# Reshaping a minibinder against DnaK

The starting design is a 93-residue helical minibinder that lies against a helical stretch of its target, the molecular chaperone DnaK from Pseudomonas.

Target: MTEEQLLAQSADDYMNAEQLAFFKQLLGTKADSIRERIRANQLLCQIERQADASDAASIEEDRTKALRLIDMDNGILANIKAALDAMSDGQYGYCQDTGEPITLKRLLLIPESLLCVDAMEARESRSRHQRAA

Starting design: SRPEFVFAMVLFYFMKKRALREGLGDPEELDEAYEEFIKHVMNGDLDKMEEAIPELKELYKGGEEVYKEVYPQVSKNLKKFVAQEEAAEAAAQ

Computed backbone of the complex, before any changes:
Amino acid sequence: MTEEQLLAQSADDYMNAEQLAFFKQLLGTKADSIRERIRANQLLCQIERQADASDAASIEEDRTKALRLIDMDNGILANIKAALDAMSDGQYGYCQDTGEPITLKRLLLIPESLLCVDAMEARESRSRHQRAA
Amino acid sequence: SRPEFVFAMVLFYFMKKRALREGLGDPEELDEAYEEFIKHVMNGDLDKMEEAIPELKELYKGGEEVYKEVYPQVSKNLKKFVAQEEAAEAAAQ
């Protein structure tokens, strides 16, 4: 099934067996790519440790960036795992905060999404008010 | 997982870093090209990945010489890294 065929399906078809199979494959592909990026950043950290001292400040900045990317990517992998678990529970595609369906267009871009855009914005707004208060 | 993707990402990174260190090309353009390459890896767009390496060669003179110089270093370190991962995985079984 292509993305065009997926988007042409009716709202009553939302997360039927065919759509779930489509997103399960998309999540698997993304997980493989994310693991490969983690490995690349781990290798960069390993090679960076062997560089000479004349580049120490630049090397430390690059290492810090690679470590932050690894942390971010581990978060994405955790979300992919949570999305796959939600498929097993019949909950994939439904926003965890509101229960509303997440749009297929959003899931095509970020298949590991657990929240709709509105719920994400609401969480960010609460987080900013908590820090400011 | 695919060692060739890891190889391409790390090779691109060192080509970029070498160019920036030697004052070859525009730093902002090189950073943008690298970030765009990483996006295509994450989307699984192999054709876009293959386009990014020639772009580096076109962005500064001497890109093929940098490639020849860093290729064996990255290849050696990747092989060592993969062997360490395999040994650690075997020990955990």

Binder helix 1 runs along the target from Glu36 to Ile47, making mostly nonpolar contacts, then forms salt bridges with target Asp55 and Asp62. Helix 2 sets Met42 against target Ser33, Ile34 and Arg37, while helix 4 covers the target from Arg39 to Ile47.

All structures and binding outcomes here are computer predictions, not measurements. Each round makes replacements in the binder and is compared with the working design, the best so far.

## Round 1: Lys80 to Tyr

What does an aromatic ring do at this helix 4 position?

Result: The variant ranks better and becomes the working design. Lysine only grazes target Gln50, and tyrosine only grazes target Gln46. Elsewhere, binder Phe14 gains contact with target Glu48 and binder Val10 leaves target Leu44. None of this clearly explains the gain.

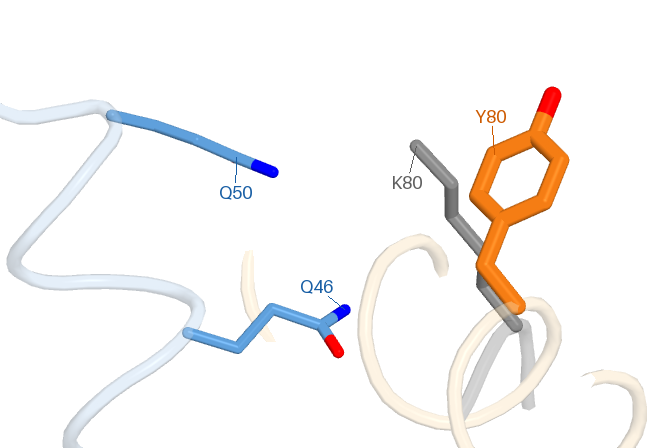
Lys80 (gray) to Tyr (orange), with target Gln46 and Gln50 in blue. Throughout, dashed lines are the polar contacts of just the one model drawn; a bond that most other predictions lack is treated as absent in the text.

## Round 2: Val10 to Ile

Does helix 1 benefit from a slightly longer branched side chain?

Result: The ranking is essentially unchanged, so valine stays. Isoleucine keeps valine's contacts with target Ala40 and Leu43 and adds Leu44. Binder Phe81, however, loses target Arg39, Gln42 and Leu43, so gains and losses may cancel.

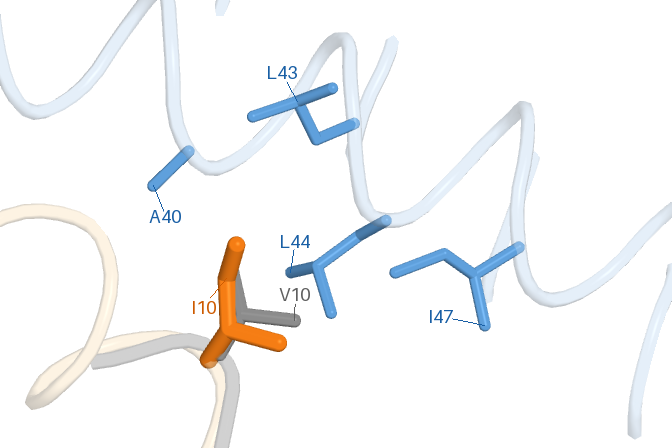
Val10 to Ile, with target Ala40, Leu43, Leu44 and Ile47.

## Round 3: Arg2 to Asn, Leu24 to Arg, Ala90 to Glu

What happens when charges change in two loops and helix 4?

Result: This combination ranks far worse and is dropped. Arg2 forms a salt bridge with target Glu36 in the working design, while Leu24 and Ala90 have no consistent target contact. The variant cannot be placed reliably. Losing the bridge may contribute, but no replacement can be singled out.

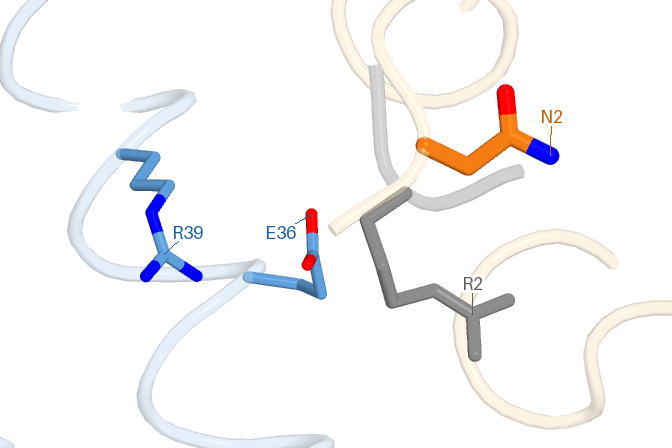
Arg2 to Asn, with target Glu36 and Arg39.

## Round 4: Lys17 to Arg

Can one positive residue stand in for another on helix 1?

Result: Arginine ranks far worse, and lysine stays. Lys17 pairs with target Glu48 and Asp62. Arginine preserves the charge, but the variant's position on DnaK is uncertain, leaving the drop unexplained.

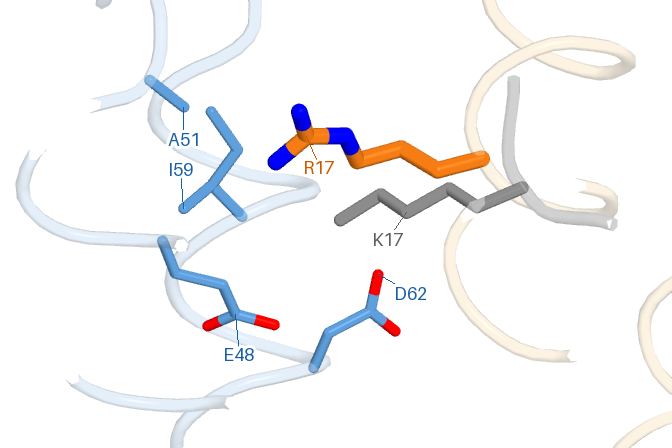
Lys17 to Arg, with target Glu48, Ala51, Ile59 and Asp62.

## Round 5: Ile38 to Glu

How does a negative charge fare on helix 2?

Result: It ranks worse and is set aside. Ile38 has no stable contact with the target, and the glutamate variant yields no dependable arrangement, so the contacts offer no explanation.

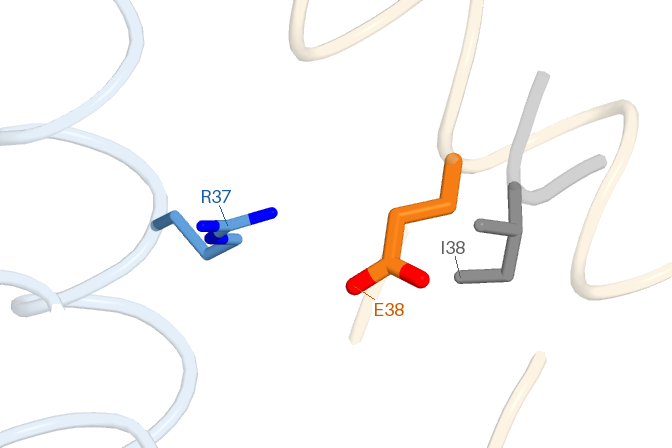
Ile38 to Glu, with target Arg37.

## Round 6: Val6 to Leu

Does leucine suit the start of helix 1?

Result: The design ranks far worse, so valine remains. Val6 nestles against target Arg39 and Ala40, whereas the variant has no convincing placement. A longer side chain may crowd this close approach between helices.

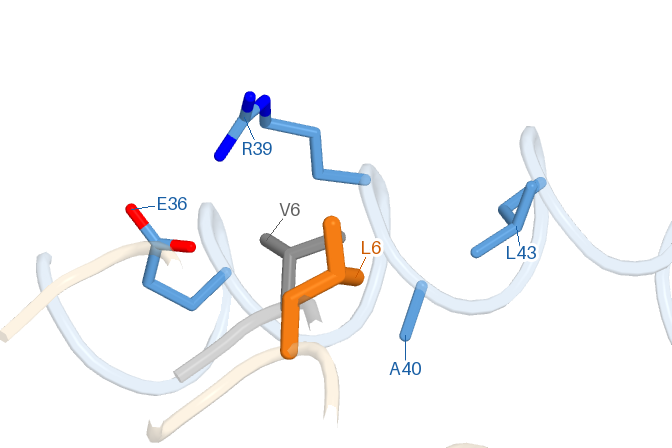
Val6 to Leu, with target Glu36, Arg39, Ala40 and Leu43.

## Round 7: Phe14 to Leu

What if a helix 1 ring gives way to a smaller nonpolar group?

Result: Leucine ranks better and joins the working design. It keeps phenylalanine's contacts with target Leu44 and Ile47 but leaves Glu48. Binder Val41, Met42 and Gln73 gain contacts with target Ser33, Lys30 and Ile47, respectively, while binder Arg2 loses target Glu36 and binder Tyr13 loses its hydrogen bond to target Asp62. Less bulk may let the helices settle more comfortably.

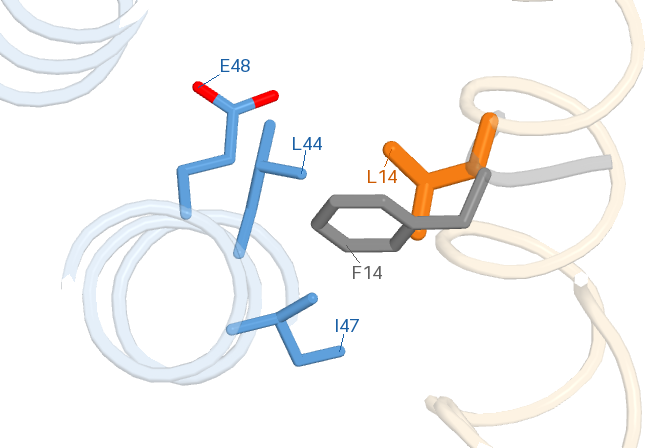
Phe14 to Leu, with target Leu44, Ile47 and Glu48.

## Round 8: Lys17 to Arg, Ile38 to Glu, Glu69 to Asp

How do two earlier replacements behave alongside a shorter acid on helix 4?

Result: Together they rank better, and all three carry forward. Arg17 retains lysine's salt bridges to target Glu48 and Asp62 and also rests against Asp62. Glu38 forms a salt bridge with target Arg37, which isoleucine only brushed. Position 69 has no lasting target contact either way.

Arg17 and Glu38 each ranked lower alone, before Leu14 was present. Their combination or the changed background may matter, and none earns individual credit.

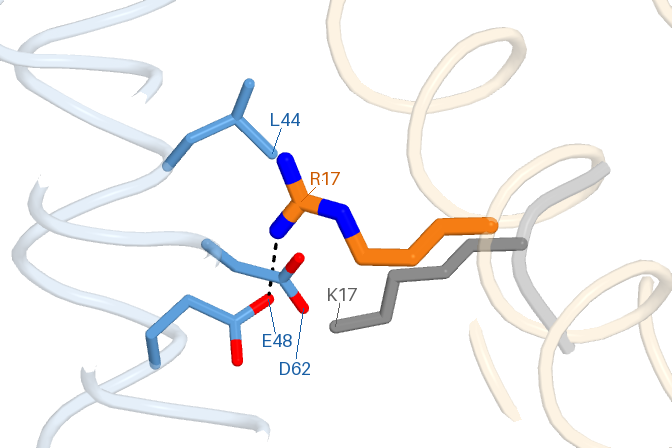
Lys17 to Arg, with target Leu44, Glu48 and Asp62.

## Round 9: Tyr80 to Lys

What does restoring lysine do in this background?

Result: The reversal ranks worse, so tyrosine is kept. Tyr80 has no persistent target contact, and lysine merely skims target Gln50. Binder Arg17 loses its packing against target Asp62. The preference agrees with round 1 and may be indirect.

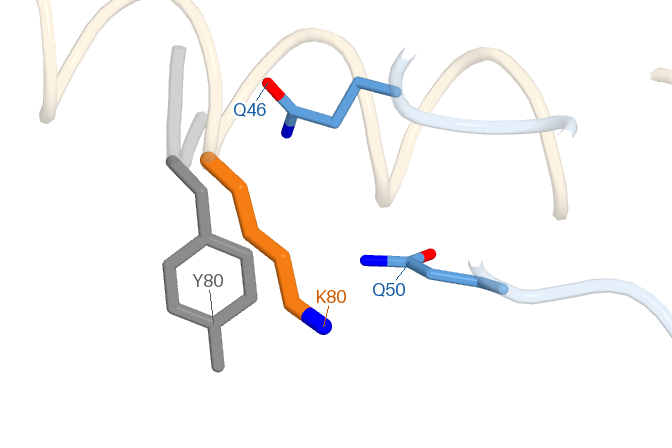
Tyr80 to Lys, with target Gln46 and Gln50.

## Round 10: Arg2 to Asn, Glu50 to Tyr, Asn77 to Ala

What comes of changing the opening loop and helices 3 and 4 together?

Result: The trio ranks far worse and is discarded. Asn2 trades arginine's salt bridge and packing with target Glu36 for a backbone hydrogen bond. Ala77 keeps target Ile47 and adds Leu43, but loses the hydrogen bond to target Gln50. Binder position 50 stays off the interface, and binder Met42 leaves target Arg37. This round cannot separate the causes.

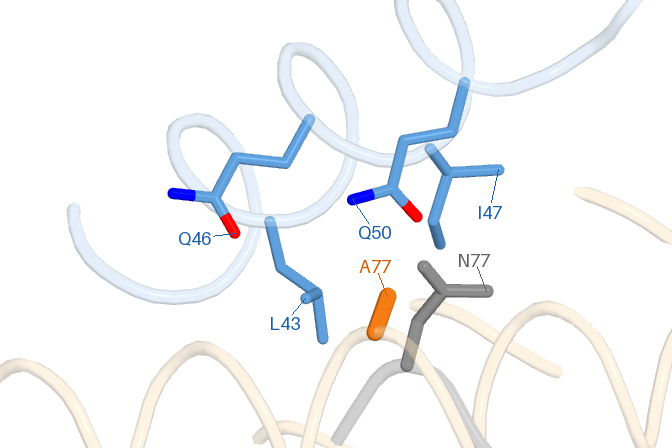
Asn77 to Ala, with target Leu43, Gln46, Ile47 and Gln50.

## Round 11: Asn77 to Ala

What does this helix 4 replacement do alone?

Result: It ranks about level, and asparagine stays. Alanine still touches target Ile47, and the lost hydrogen bond to target Gln50 appears dispensable. Round 10's drop therefore probably involves its other replacements. Arg2 to Asn, shared with round 3, is a suspect but has not been isolated.

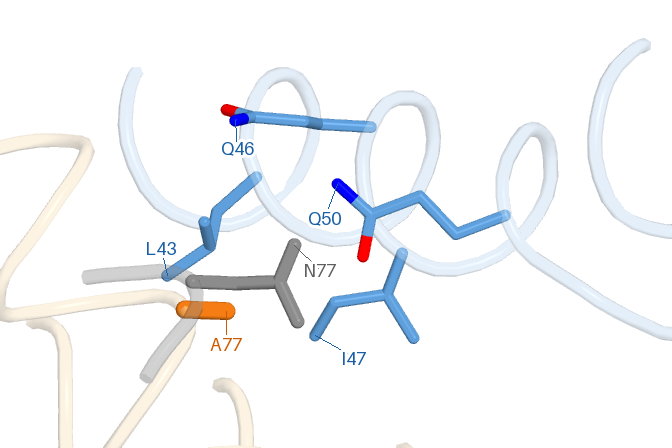
Asn77 to Ala, beside target Leu43, Gln46, Ile47 and Gln50.

## Round 12: Glu85 to Pro

How does proline fare late in helix 4?

Result: Proline ranks far worse and is not adopted. Glu85 forms a salt bridge with target Arg39, while the variant has no trustworthy position on the target. Proline removes the charge and tends to disrupt helices, and either could be responsible.

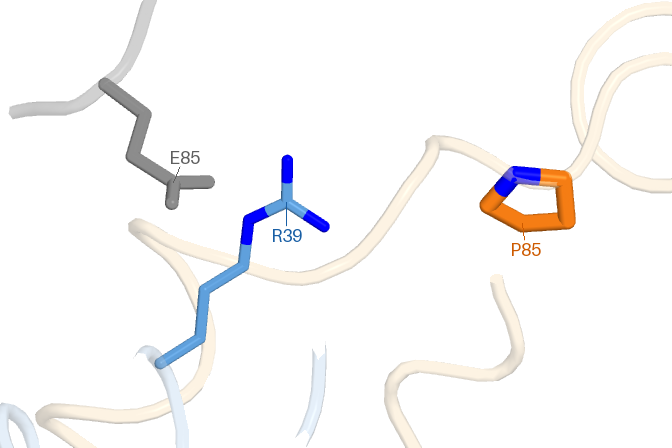
Glu85 to Pro, overlaid on the earlier design's pose, with target Arg39.

## Round 13: Met42 to Phe

Does a ring suit this helix 2 contact?

Result: The variant ranks worse, leaving methionine in place. Phenylalanine retains target Lys30, Ile34 and Arg37 but loses Ser33, and binder Asn77 loses its hydrogen bond to target Gln50. Flexible methionine probably follows this surface more closely than a rigid ring.

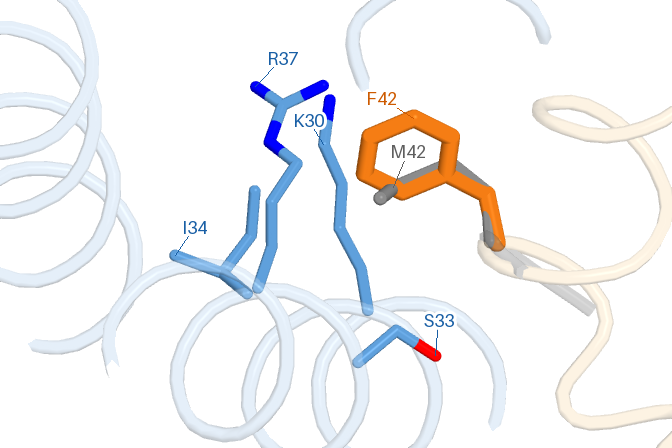
Met42 to Phe, with target Lys30, Ser33, Ile34 and Arg37.

## Round 14: Leu14 to Ser

What if this helix 1 residue becomes smaller still, and polar?

Result: Serine ranks far worse, so leucine stays. Leucine sits against target Leu44 and Ile47, which serine scarcely reaches. Taken with round 7, this suggests that the patch needs nonpolar cover of moderate size.

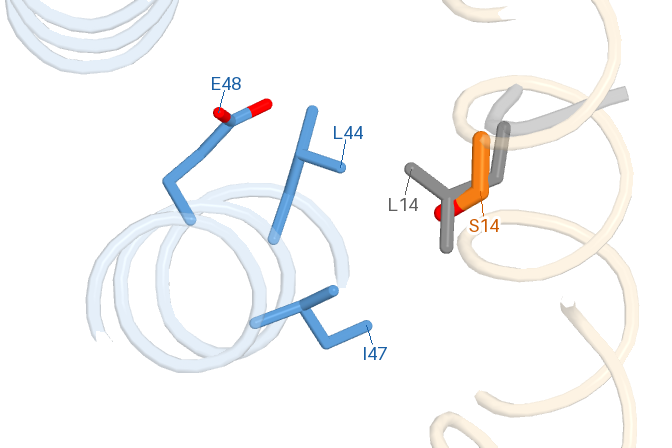
Leu14 to Ser, with target Leu44, Ile47 and Glu48.

## Round 15: Phe5 to Tyr

What difference does an added hydroxyl make on helix 1?

Result: With tyrosine the design ranks far worse, and phenylalanine is retained. Phe5 lies against target Glu36, whereas Tyr5 holds no regular target contact. Binder Met42 also loses target Arg37. The hydroxyl may be hard to accommodate, displacing the ring.

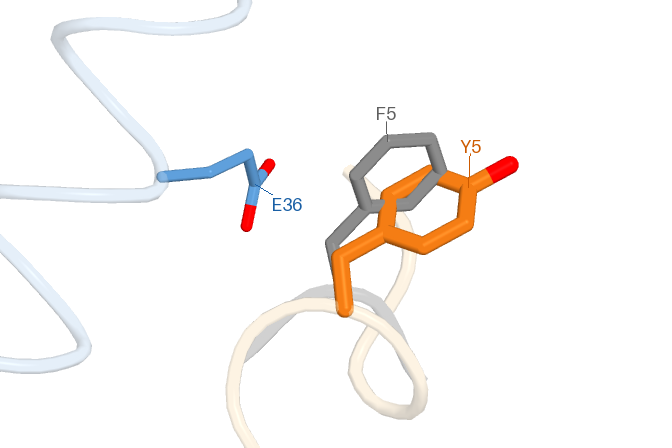
Phe5 to Tyr, with target Glu36.

## Round 16: Val6 to Ile, Met42 to Leu, Leu78 to Phe

How do nonpolar swaps across helices 1, 2 and 4 add up?

Result: The set ranks worse and is not kept. Ile6 adds target Glu36 to valine's contacts, but Leu42 loses target Ser33 and Arg37, and Phe78 only brushes target Leu43, where leucine sat snugly. Poorer packing is plausible, though each replacement's share is unknown.

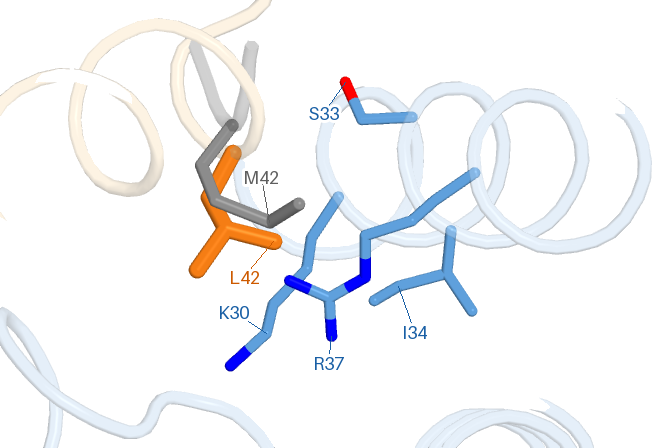
Met42 to Leu, with target Lys30, Ser33, Ile34 and Arg37.

## The final design

The best design overall comes from round 8 and ranks far better than the start, with a confidently predicted interface. It carries Phe14 to Leu, Lys17 to Arg, Ile38 to Glu, Glu69 to Asp and Lys80 to Tyr.

Final design: SRPEFVFAMVLFYLMKRRALREGLGDPEELDEAYEEFEKHVMNGDLDKMEEAIPELKELYKGGEEVYKDVYPQVSKNLKYFVAQEEAAEAAAQ

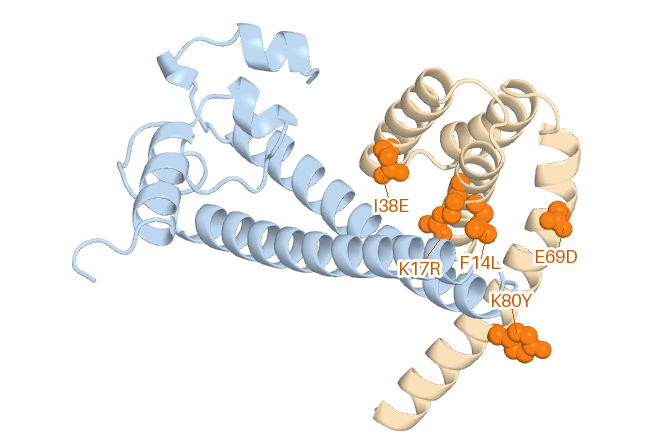
The final complex, with the target pale blue, the binder pale orange and side chains that differ from the start as orange spheres.

## What DnaK wants from a binder

The predictions favor a closely fitted nonpolar center. Binder Val6, Met9, Val10, Tyr13, Leu14, Leu78 and Phe81 cover target Ala40, Leu43, Leu44 and Ile47. Among the residues tried, they prefer phenylalanine at binder position 5, compact valine at 6, medium-sized leucine at 14 and flexible methionine at 42. Tyrosine is preferred at 80, for unclear reasons.

Around that center, the favored design matches charges: binder Arg2 with target Glu36, binder Arg17 with target Glu48 and Asp62, binder Arg21 with target Asp62, binder Glu38 with target Arg37, and binder Glu85 with target Arg39. Arg17 and Glu38 are supported only as a set with Asp69, in a binder carrying Leu14.

The predictions tolerate isoleucine at binder position 10 and alanine at 77. They argue against tyrosine at 5, leucine at 6, serine at 14, phenylalanine at 42 and proline at 85.